The target was a methylated-DNA-[protein]-cysteine S-methyltransferase DNA binding domain-containing protein from Mycosphaerellales.

Target sequence: MPRSEEAAMWYSAVYKAVQEVPYGRVTSYGHIARLLGYPERPRQVGICLKHLPEYADQPDARFNSTTVPWQRIINSKGIISHRGVGGAAKQEAALIQEGVEVTRGSLGERIIDFTVYGWFPPRLPSDREQEEMRAG

Starting antibody Fv, numbered sequentially along each chain: VH: EVQLVQSGGGLVKPGGSLRLSCAASGIIYDDDLISWVRQAPGKGLEWVSVILDPRRINYADSVKGRFTISRDNSKNTLYLQMNSLRAEDTAVYYCARTSGALIPTQGFKYWGQGTLVTVSS VL: DIQMTQSPSSLSASVGDRVTITCRASQSIIPVVNWYQQKPGKAPKLLIYASSQLQSGVPSRFSGSGSETEFTLTISSLHPDDFATYYCQQVGPNIRFTFGQGTKVEIK

Here is the predicted structure of the unmutated complex.
């Protein structure tokens, strides 16, 4: 399989996994990587989200900033990562729209309480459904 | 498929109370957005209330303090307790749910059949 | 709350016509706007979600577009089944929803 096809499959797998994160919940880059069977690739999940097309640029794309809930992915400390100018503020606004409370730490960091809003299943719901279909 | 069957409507005097129910069948997820939406006769749709989970509930300003949304997951049933009813609350009330909340919010795919509430003397 | 103003309030059209319905937000919003069709005596039916995504089972003659403050629903070639009232809907902060006031599409 060519490297370009392998990369495209990885991007698609990440976006589909992120699409499974429930409304009003958050998870970590590392947890998405683990759900996909590659727990060593949290940075590679982040790269996929950084490259997610904006809705305004590609409104009809299967994967864009309105069809993939990129806002629901934060770092393992429960902090919204800096993603360039204005990126953290956009993520905060999107999470507030979902009813997720965002607080400030002593250094101004944007914090979300994983005990309230966290989502850390052992398997993707889609993978669980496939196993149930095969078993049945 | 998910089906929503509503009950509990009727005629009530101003100041009275009424409890609406919306029973769901099919696969129900705890993370679904579930909402009440109403439509006064000849008028448009008006959002009334939403529940995601017990900590994340909201209400339209016109009903806040008078209406209480709740859900009983053991019965797959959504409730709307309506107190201090007014004539302007007269409407068909719909319950509505998102499509499996495991993906981005897709609007309300599933709707109940509607329940008429009439508030008059 | 964010207000969603639909235009026109009603329109008359013939089978085969292209129909465009506009929904304007009172301020710039995250482009997650949903569109519903409602026929008399029936519950609303979801057509478009996330501004531009066609709901499963909805004919491809329906499409959605828009960003910031202006969003549109387009029916490329009107069918007899499409005579109905259409509503846009957005999600505001803290899970607050607003609907447009509706657009009635009638037979000319």
């Amino acid at each position: 399989m060519p490297r370009s096809e392998e990369a495209a499959m990885w991007y698609s797998a990440v976006y589909k996994a992120v699409q499974e994160v429930p409304y009003g919940r958050v998870t970590s880059y590392g947890h998405i990587a683990r759900l996909l069977g590659y727990p060593e690739r949290p940075r590679q999940v982040g790269i996929c989200l950084k490259h997610l097309p904006e809705y305004a640029d590609q409104p009809d794309a299967r994967f864009n900033s309105t069809t993939v809930p990129w806002q629901r992915i934060i770092n393992s400390k429960g902090i919204i990562s800096h993603r360039g100018v204005g990126g953290a503020a956009k993520q905060e606004a999107a999470l507030i729209q979902e009813g997720v409370e965002v607080t400030r730490g002593s250094l101004g960091e944007r914090i979300i309480d994983f005990t309230v809003y966290g989502w850390f299943p052992p398997r993707l719901p889609s993978d669980r459904e496939q196993e149930e279909m095969r078993a049945g | 498929e998910v089906q929503l069957v509503q009950s509990g409507g009727g005629l009530v005097k101003p100041g009275g109370s009424l409890r609406l129910s919306c029973a769901a069948s099919g696969i129900i997820y705890d993370d679904d957005l579930i909402s009440w939406v109403r439509q006064a006769p000849g008028k448009g749709l008006e959002w009334v209330s939403v529940i995601l989970d017990p900590r994340r509930i909201n209400y339209a300003d016109s009903v806040k303090g008078r209406f209480t949304i709740s859900r009983d997951n053991s019965k797959n049933t959504l409730y709307l307790q309506m107190n201090s009813l007014r004539a302007e609350d007269t409407a068909v009330y719909y319950c509505a749910r998102t499509s499996g909340a495991l993906i981005p919010t897709q609007g309300f795919k599933y709707w109940g059949q509607g329940t008429l509430v009439t508030v008059s003397s | 709350d964010i207000q969603m103003t639909q235009s026109p309030s009603s329109l008359s059209a013939s089978v085969g016509d292209r129909v465009t319905i506009t929904c304007r937000a009172s301020q710039s919003i995250i482009p997650v706007v949903n569109w519903y069709q409602q026929k008399p005596g029936k519950a609303p039916k979801l057509l478009i979600y996330a501004s531009s995504q066609l709901q499963s089972g909805v004919p491809s003659r329906f499409s959605g577009s828009g960003s910031e403050t202006e969003f549109t629903l387009t029916i490329s070639s009107l069918h007899p089944d499409d005579f109905a009232t259409y509503y846009c809907q957005q999600v505001g902060p803290n899970i607050r929803f607003t609907f447009g006031q509706g657009t009635k599409v009638e037979i000319k």

All structures and outcomes here were computed, and none was confirmed by experiment.

The first variant carried light S52W, in CDR-L2, where the serine hydrogen-bonded to the backbone of target Pro59. For predicted binding, the swap was very harmful, and the starting design remained the current lead. The antibody could no longer be placed reliably on the target. A bulky indole probably could not fit where a small polar group had met the target loop.

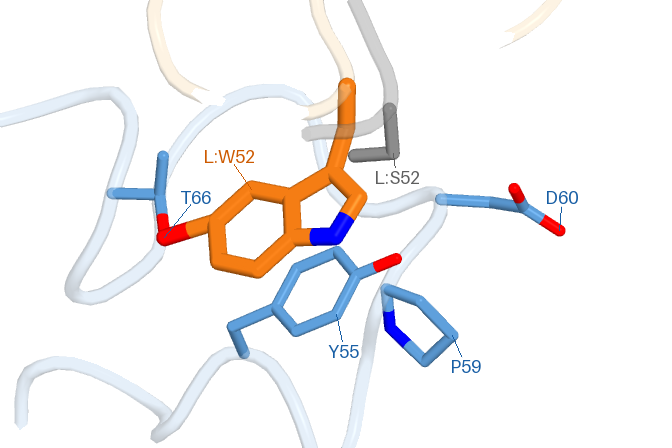
Light S52W beside target Tyr55, Pro59, Asp60 and Thr66, with the old side chain gray, the new one orange and target residues blue. The close-ups each come from a single predicted structure, whose polar contacts are dashed; the discussion ignores those that don't recur across predictions.

Light G92I added a side chain to a CDR-L3 position that only grazed target Gln97. The model said the interface was about as strong as before, so the swap was dropped. Light Ile92 still only grazed that glutamine. Light Ser28 gained a hydrogen bond to target Gln97 and light Ile29 met target Lys90 and Ala93, but packing was lost at target Pro125 and Tyr55. These shifts may have cancelled out.

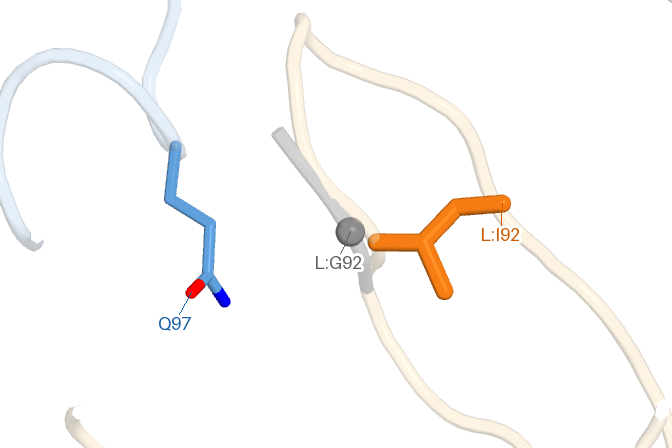
Light G92I beside target Gln97.

Heavy R56N shortened a CDR-H2 arginine that hydrogen-bonded to the backbone of target Gly24 and lay against target Gly24 and Tyr117, close to the like charge of target Arg25. Introduced into this binder, it was a large setback for predicted binding and was discarded. No dependable pose emerged. The arginine's reach and hydrogen bond apparently mattered more than any charge repulsion.

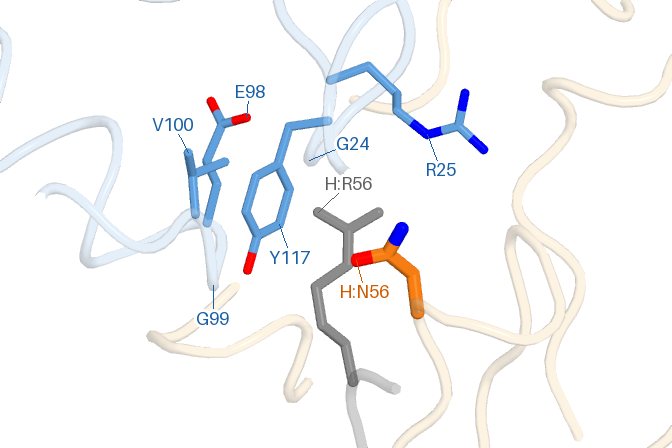
Heavy R56N among target Gly24, Arg25, Glu98, Gly99, Val100 and Tyr117.

Light A50S/S51R changed neighboring CDR-L2 residues: the alanine brushed target Tyr55 and Thr66, and the serine rested against that tyrosine. Under this pair, the interface was expected to become far weaker, and neither swap was kept. The model found no convincing arrangement of the complex. Arginine may have crowded the tyrosine, although the swaps were not tested separately.

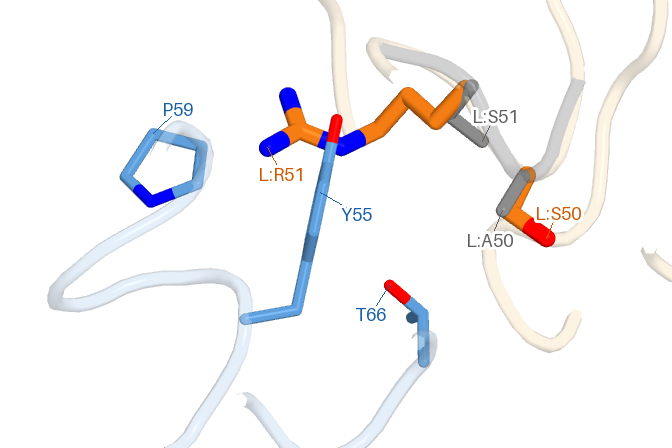
Light A50S/S51R laid onto the earlier design's pose, near target Tyr55, Pro59 and Thr66.

Heavy L52I altered a CDR-H2 leucine in faint contact with target Tyr23 and Gly24. For this variant, predicted association was strongly disfavored relative to the current lead, which stayed in place. Its pose was too uncertain to yield contacts. Branching nearer the backbone might have disturbed the loop, but the leucine's slight contacts did not explain so large a loss.

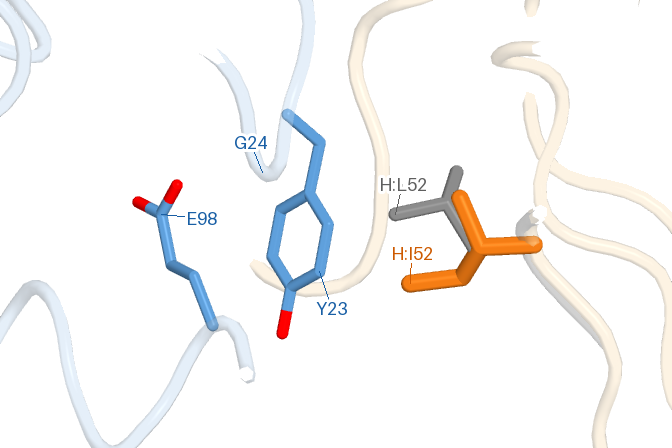
Heavy L52I laid onto the earlier design's pose, near target Tyr23, Gly24 and Glu98.

The next variant was heavy D31F/light Q53R. Heavy Asp31, in CDR-H1, lay against target Pro22 and formed a salt bridge with target Arg25, while light Gln53, in CDR-L2, rested on target Thr67. Scoring suggested better predicted binding, and this variant became the current lead. Heavy Phe31 kept the proline contact without the salt bridge. Light Arg53 kept the threonine contact and added hydrogen bonds to the backbone of target Pro59 and Ala61, and light Ile30 picked up target Ala93. Aromatic rings pair well with proline, and arginine can reach exposed loop carbonyls, so either swap or both could have helped.

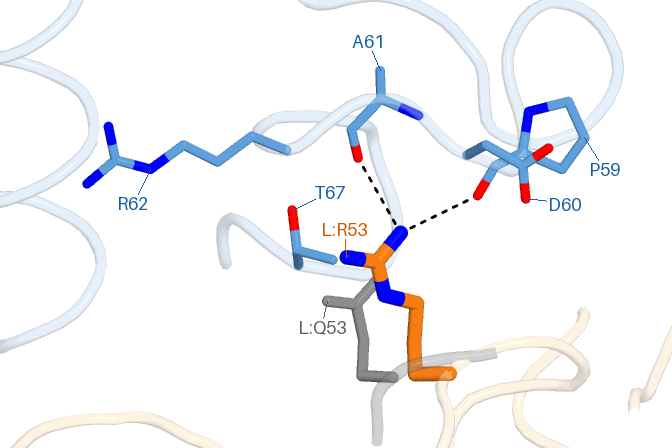
Light Q53R beside target Pro59, Asp60, Ala61, Arg62 and Thr67.

Heavy F31Y added a hydroxyl to the ring now resting on target Pro22. For computed binding the swap was inconsequential, and phenylalanine stayed. Tyrosine made the same contact, while light Ile30 slipped from target Ala93 and light Ser52 from target Tyr55. The hydroxyl found no evident partner, and either ring seemed adequate.

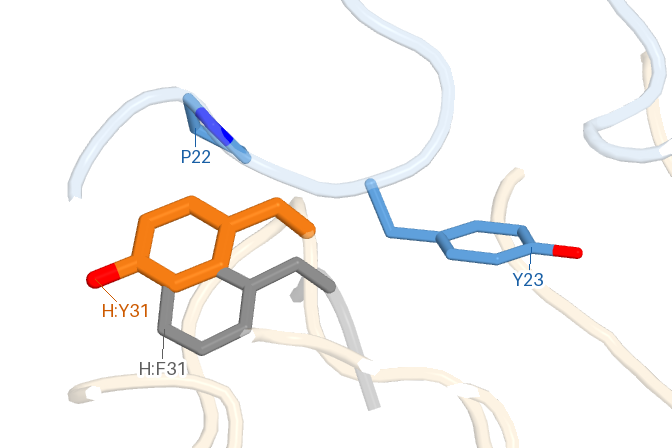
Heavy F31Y beside target Pro22 and Tyr23.

Heavy L52I/light I95S revisited the CDR-H2 leucine, by now seated against target Tyr23. It also replaced a CDR-L3 isoleucine that covered target Glu98 and Gly99 and shared a backbone-to-backbone hydrogen bond with target Gln97. The model said the pair weakened the interface, so it was set aside. Heavy Ile52 still met target Tyr23. Light Ser95 kept the backbone bond and added hydrogen bonds to target Tyr23 and the Gln97 backbone, but gave up the packing. Elsewhere, light Arg53 lost its bond to target Pro59, and contacts with target Gly99 and Ala93 disappeared. The new polar bonds apparently did not repay these losses, though neither swap could be blamed alone.

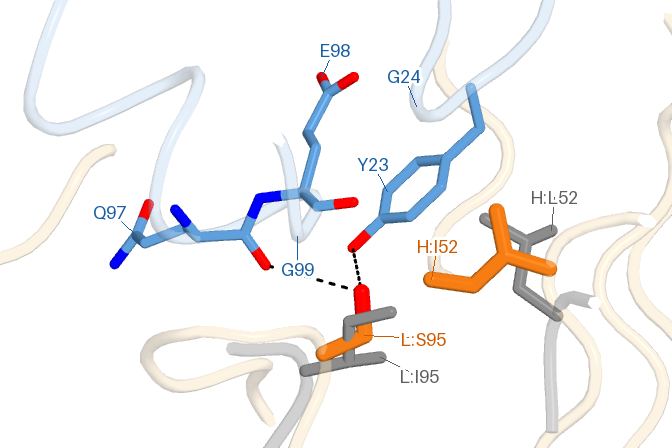
Heavy L52I/light I95S with target Tyr23, Gly24, Gln97, Glu98 and Gly99.

Heavy L102S replaced a CDR-H3 leucine that leaned on target Pro125. In this binder it was an improvement for predicted binding, and it was carried into the current lead. The serine only skimmed target Gln19, Glu20 and Glu129. A small polar residue may have suited these polar and acidic neighbors better, but no firm new contact accounted for the gain.

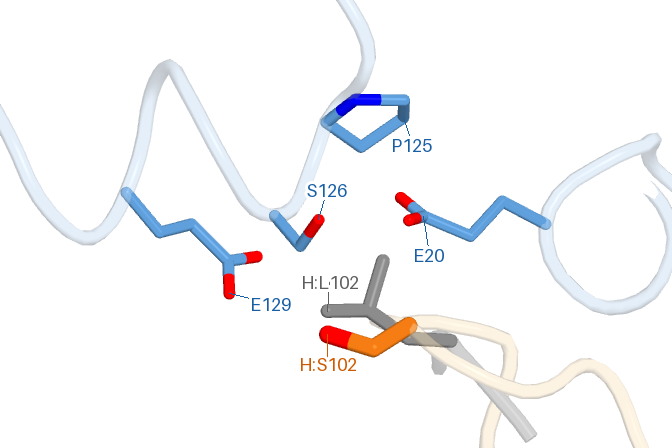
Heavy L102S near target Glu20, Pro125, Ser126 and Glu129.

Heavy S102T/light A50Y enlarged both that loosely engaged serine and the CDR-L2 alanine that brushed target Tyr55 and Thr66. Under these swaps the modelled interface became far weaker, and both were dropped. Heavy Thr102 had no lasting target contact. Light Tyr50 settled on target Thr66, while light Pro31 and Ser51 both came off target Tyr55. The new ring may have pushed that patch apart, though a contribution from the threonine could not be excluded.

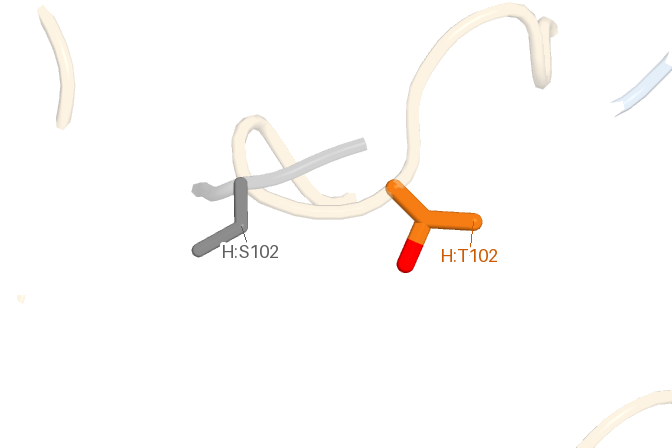
Heavy S102T, with the old binder laid onto the new pose and no target residue close enough to draw.

Light S52N changed a CDR-L2 serine that, in the current lead, made only glancing contact with target Tyr55 and Pro59. Predicted association was favored for this variant, which took over as the current lead. The asparagine lay against target Tyr55 and hydrogen-bonded to the backbone of target Pro59. Heavy Arg56 also gained a bond to the backbone of target Glu98, while heavy Ile103 lost its packing against target Gln19. Asparagine probably offered enough extra reach to engage the loop without the bulk of tryptophan.

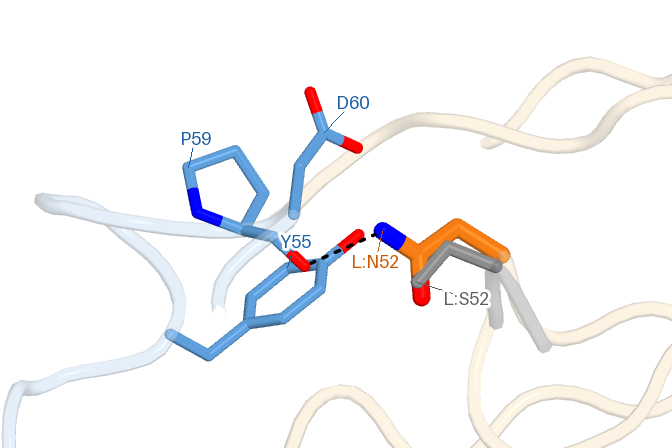
Light S52N beside target Tyr55, Pro59 and Asp60.

Heavy P104R/light R53T replaced a CDR-H3 proline that grazed target Tyr23 and Arg72, along with the arginine that engaged target Pro59, Ala61 and Thr67. The computation suggested much poorer binding, and the pair was rejected. Neither new residue held a consistent target contact. Heavy Arg56 lost its bond to target Glu98, and light Ile95 traded target Gly99 for Tyr23. Losing the hydrogen bonds of light Arg53 was a plausible cause, but removing the proline could also have reshaped CDR-H3.

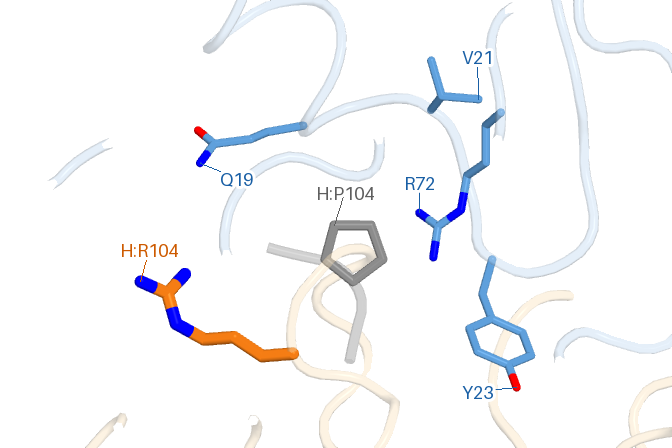
Heavy P104R near target Gln19, Val21, Tyr23 and Arg72.

Heavy Q106P/light S51A changed a CDR-H3 glutamine lying against target Tyr23 and the CDR-L2 serine lying against target Tyr55. For predicted binding the pair made little difference, and it was not carried forward. Heavy Pro106 did not stay in touch with the target, light Ala51 kept the tyrosine contact, and light Pro31 gained target Thr66. Neither the glutamine nor the serine hydroxyl seemed essential, unless opposing effects had balanced.

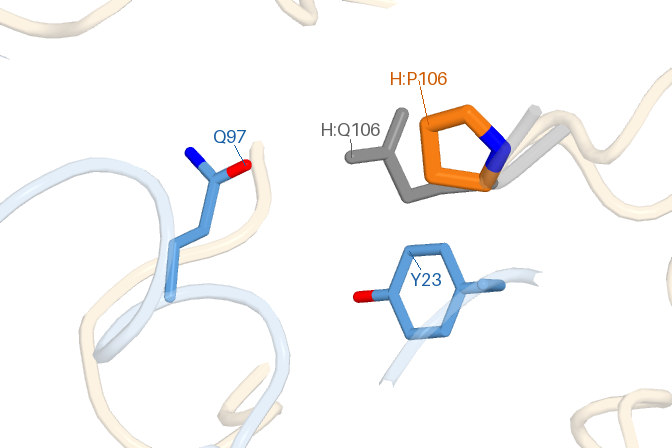
Heavy Q106P near target Tyr23 and Gln97.

Heavy P54S replaced a CDR-H2 proline that had no regular contact with the target. The model said the swap left the interface intact, and the current lead was retained. The serine likewise stayed clear of the target, which suggested that the loop did not depend on this proline's rigidity.

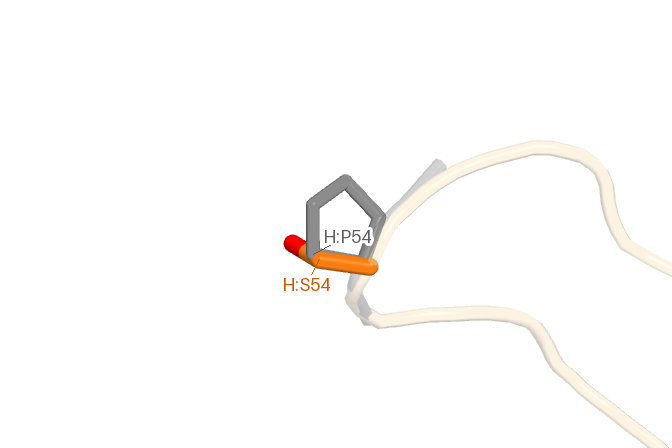
Heavy P54S, with no target residue close enough to draw.

Heavy L52R put a long, charged side chain in place of the leucine against target Tyr23. This was a large setback for modelled binding and was not adopted. The arginine lay on target Gly24 instead, and heavy Arg56 lost both its packing and its hydrogen bond there. A new salt bridge between heavy Asp30 and target Arg25 did not rescue the variant. The incoming arginine probably displaced heavy Arg56 from a site it needed.

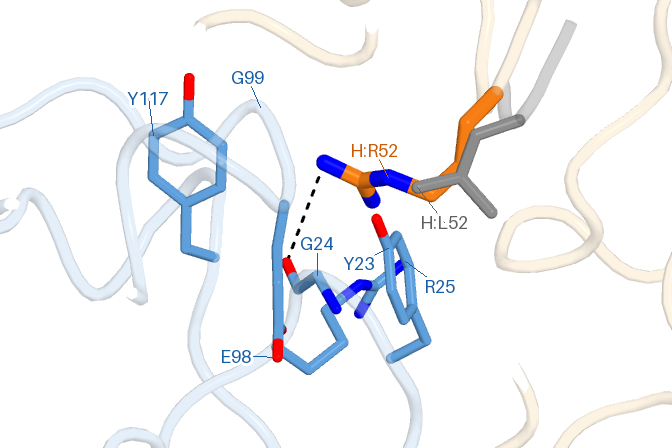
Heavy L52R among target Tyr23, Gly24, Arg25, Glu98, Gly99 and Tyr117.

The best design combined heavy D31F/L102S with light S52N/Q53R. It was predicted to bind far better than the starting antibody, and its interface was modelled with confidence.

Final sequence: VH: EVQLVQSGGGLVKPGGSLRLSCAASGIIYDFDLISWVRQAPGKGLEWVSVILDPRRINYADSVKGRFTISRDNSKNTLYLQMNSLRAEDTAVYYCARTSGASIPTQGFKYWGQGTLVTVSS VL: DIQMTQSPSSLSASVGDRVTITCRASQSIIPVVNWYQQKPGKAPKLLIYASNRLQSGVPSRFSGSGSETEFTLTISSLHPDDFATYYCQQVGPNIRFTFGQGTKVEIK

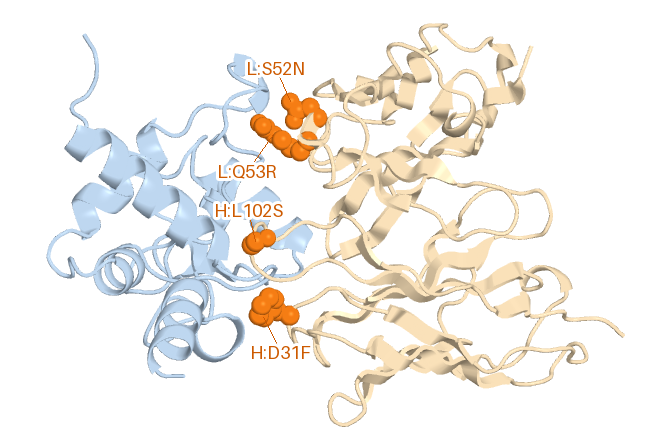
The whole final complex, with the target pale blue, the binder pale orange and side chains that differ from the start as orange spheres.

Overall, the predictions favored a binder that reached the exposed backbone of the target's loops without crowding them. Along target Tyr55 to Thr67, that meant a modest polar side chain, asparagine, at light 52. Paired swaps also pointed, less certainly, to a long hydrogen-bond donor such as arginine at light 53 and small residues at light 50 and 51. Around target Pro22 to Gly24, the preferred set was arginine at heavy 56, leucine at heavy 52 and, tentatively, either phenylalanine or tyrosine at heavy 31. At target Ile96 to Gly99, CDR-L3 supplied backbone hydrogen bonds, with nonpolar packing from light Ile95 probably worth keeping. At heavy 102, small polar serine was preferred to leucine.

The predictions argued against adding large side chains at light 50 to 52, shortening heavy Arg56, or putting isoleucine or arginine at heavy 52. Variants that gained a hydrogen bond or salt bridge could still fare worse when established contacts were lost along the way.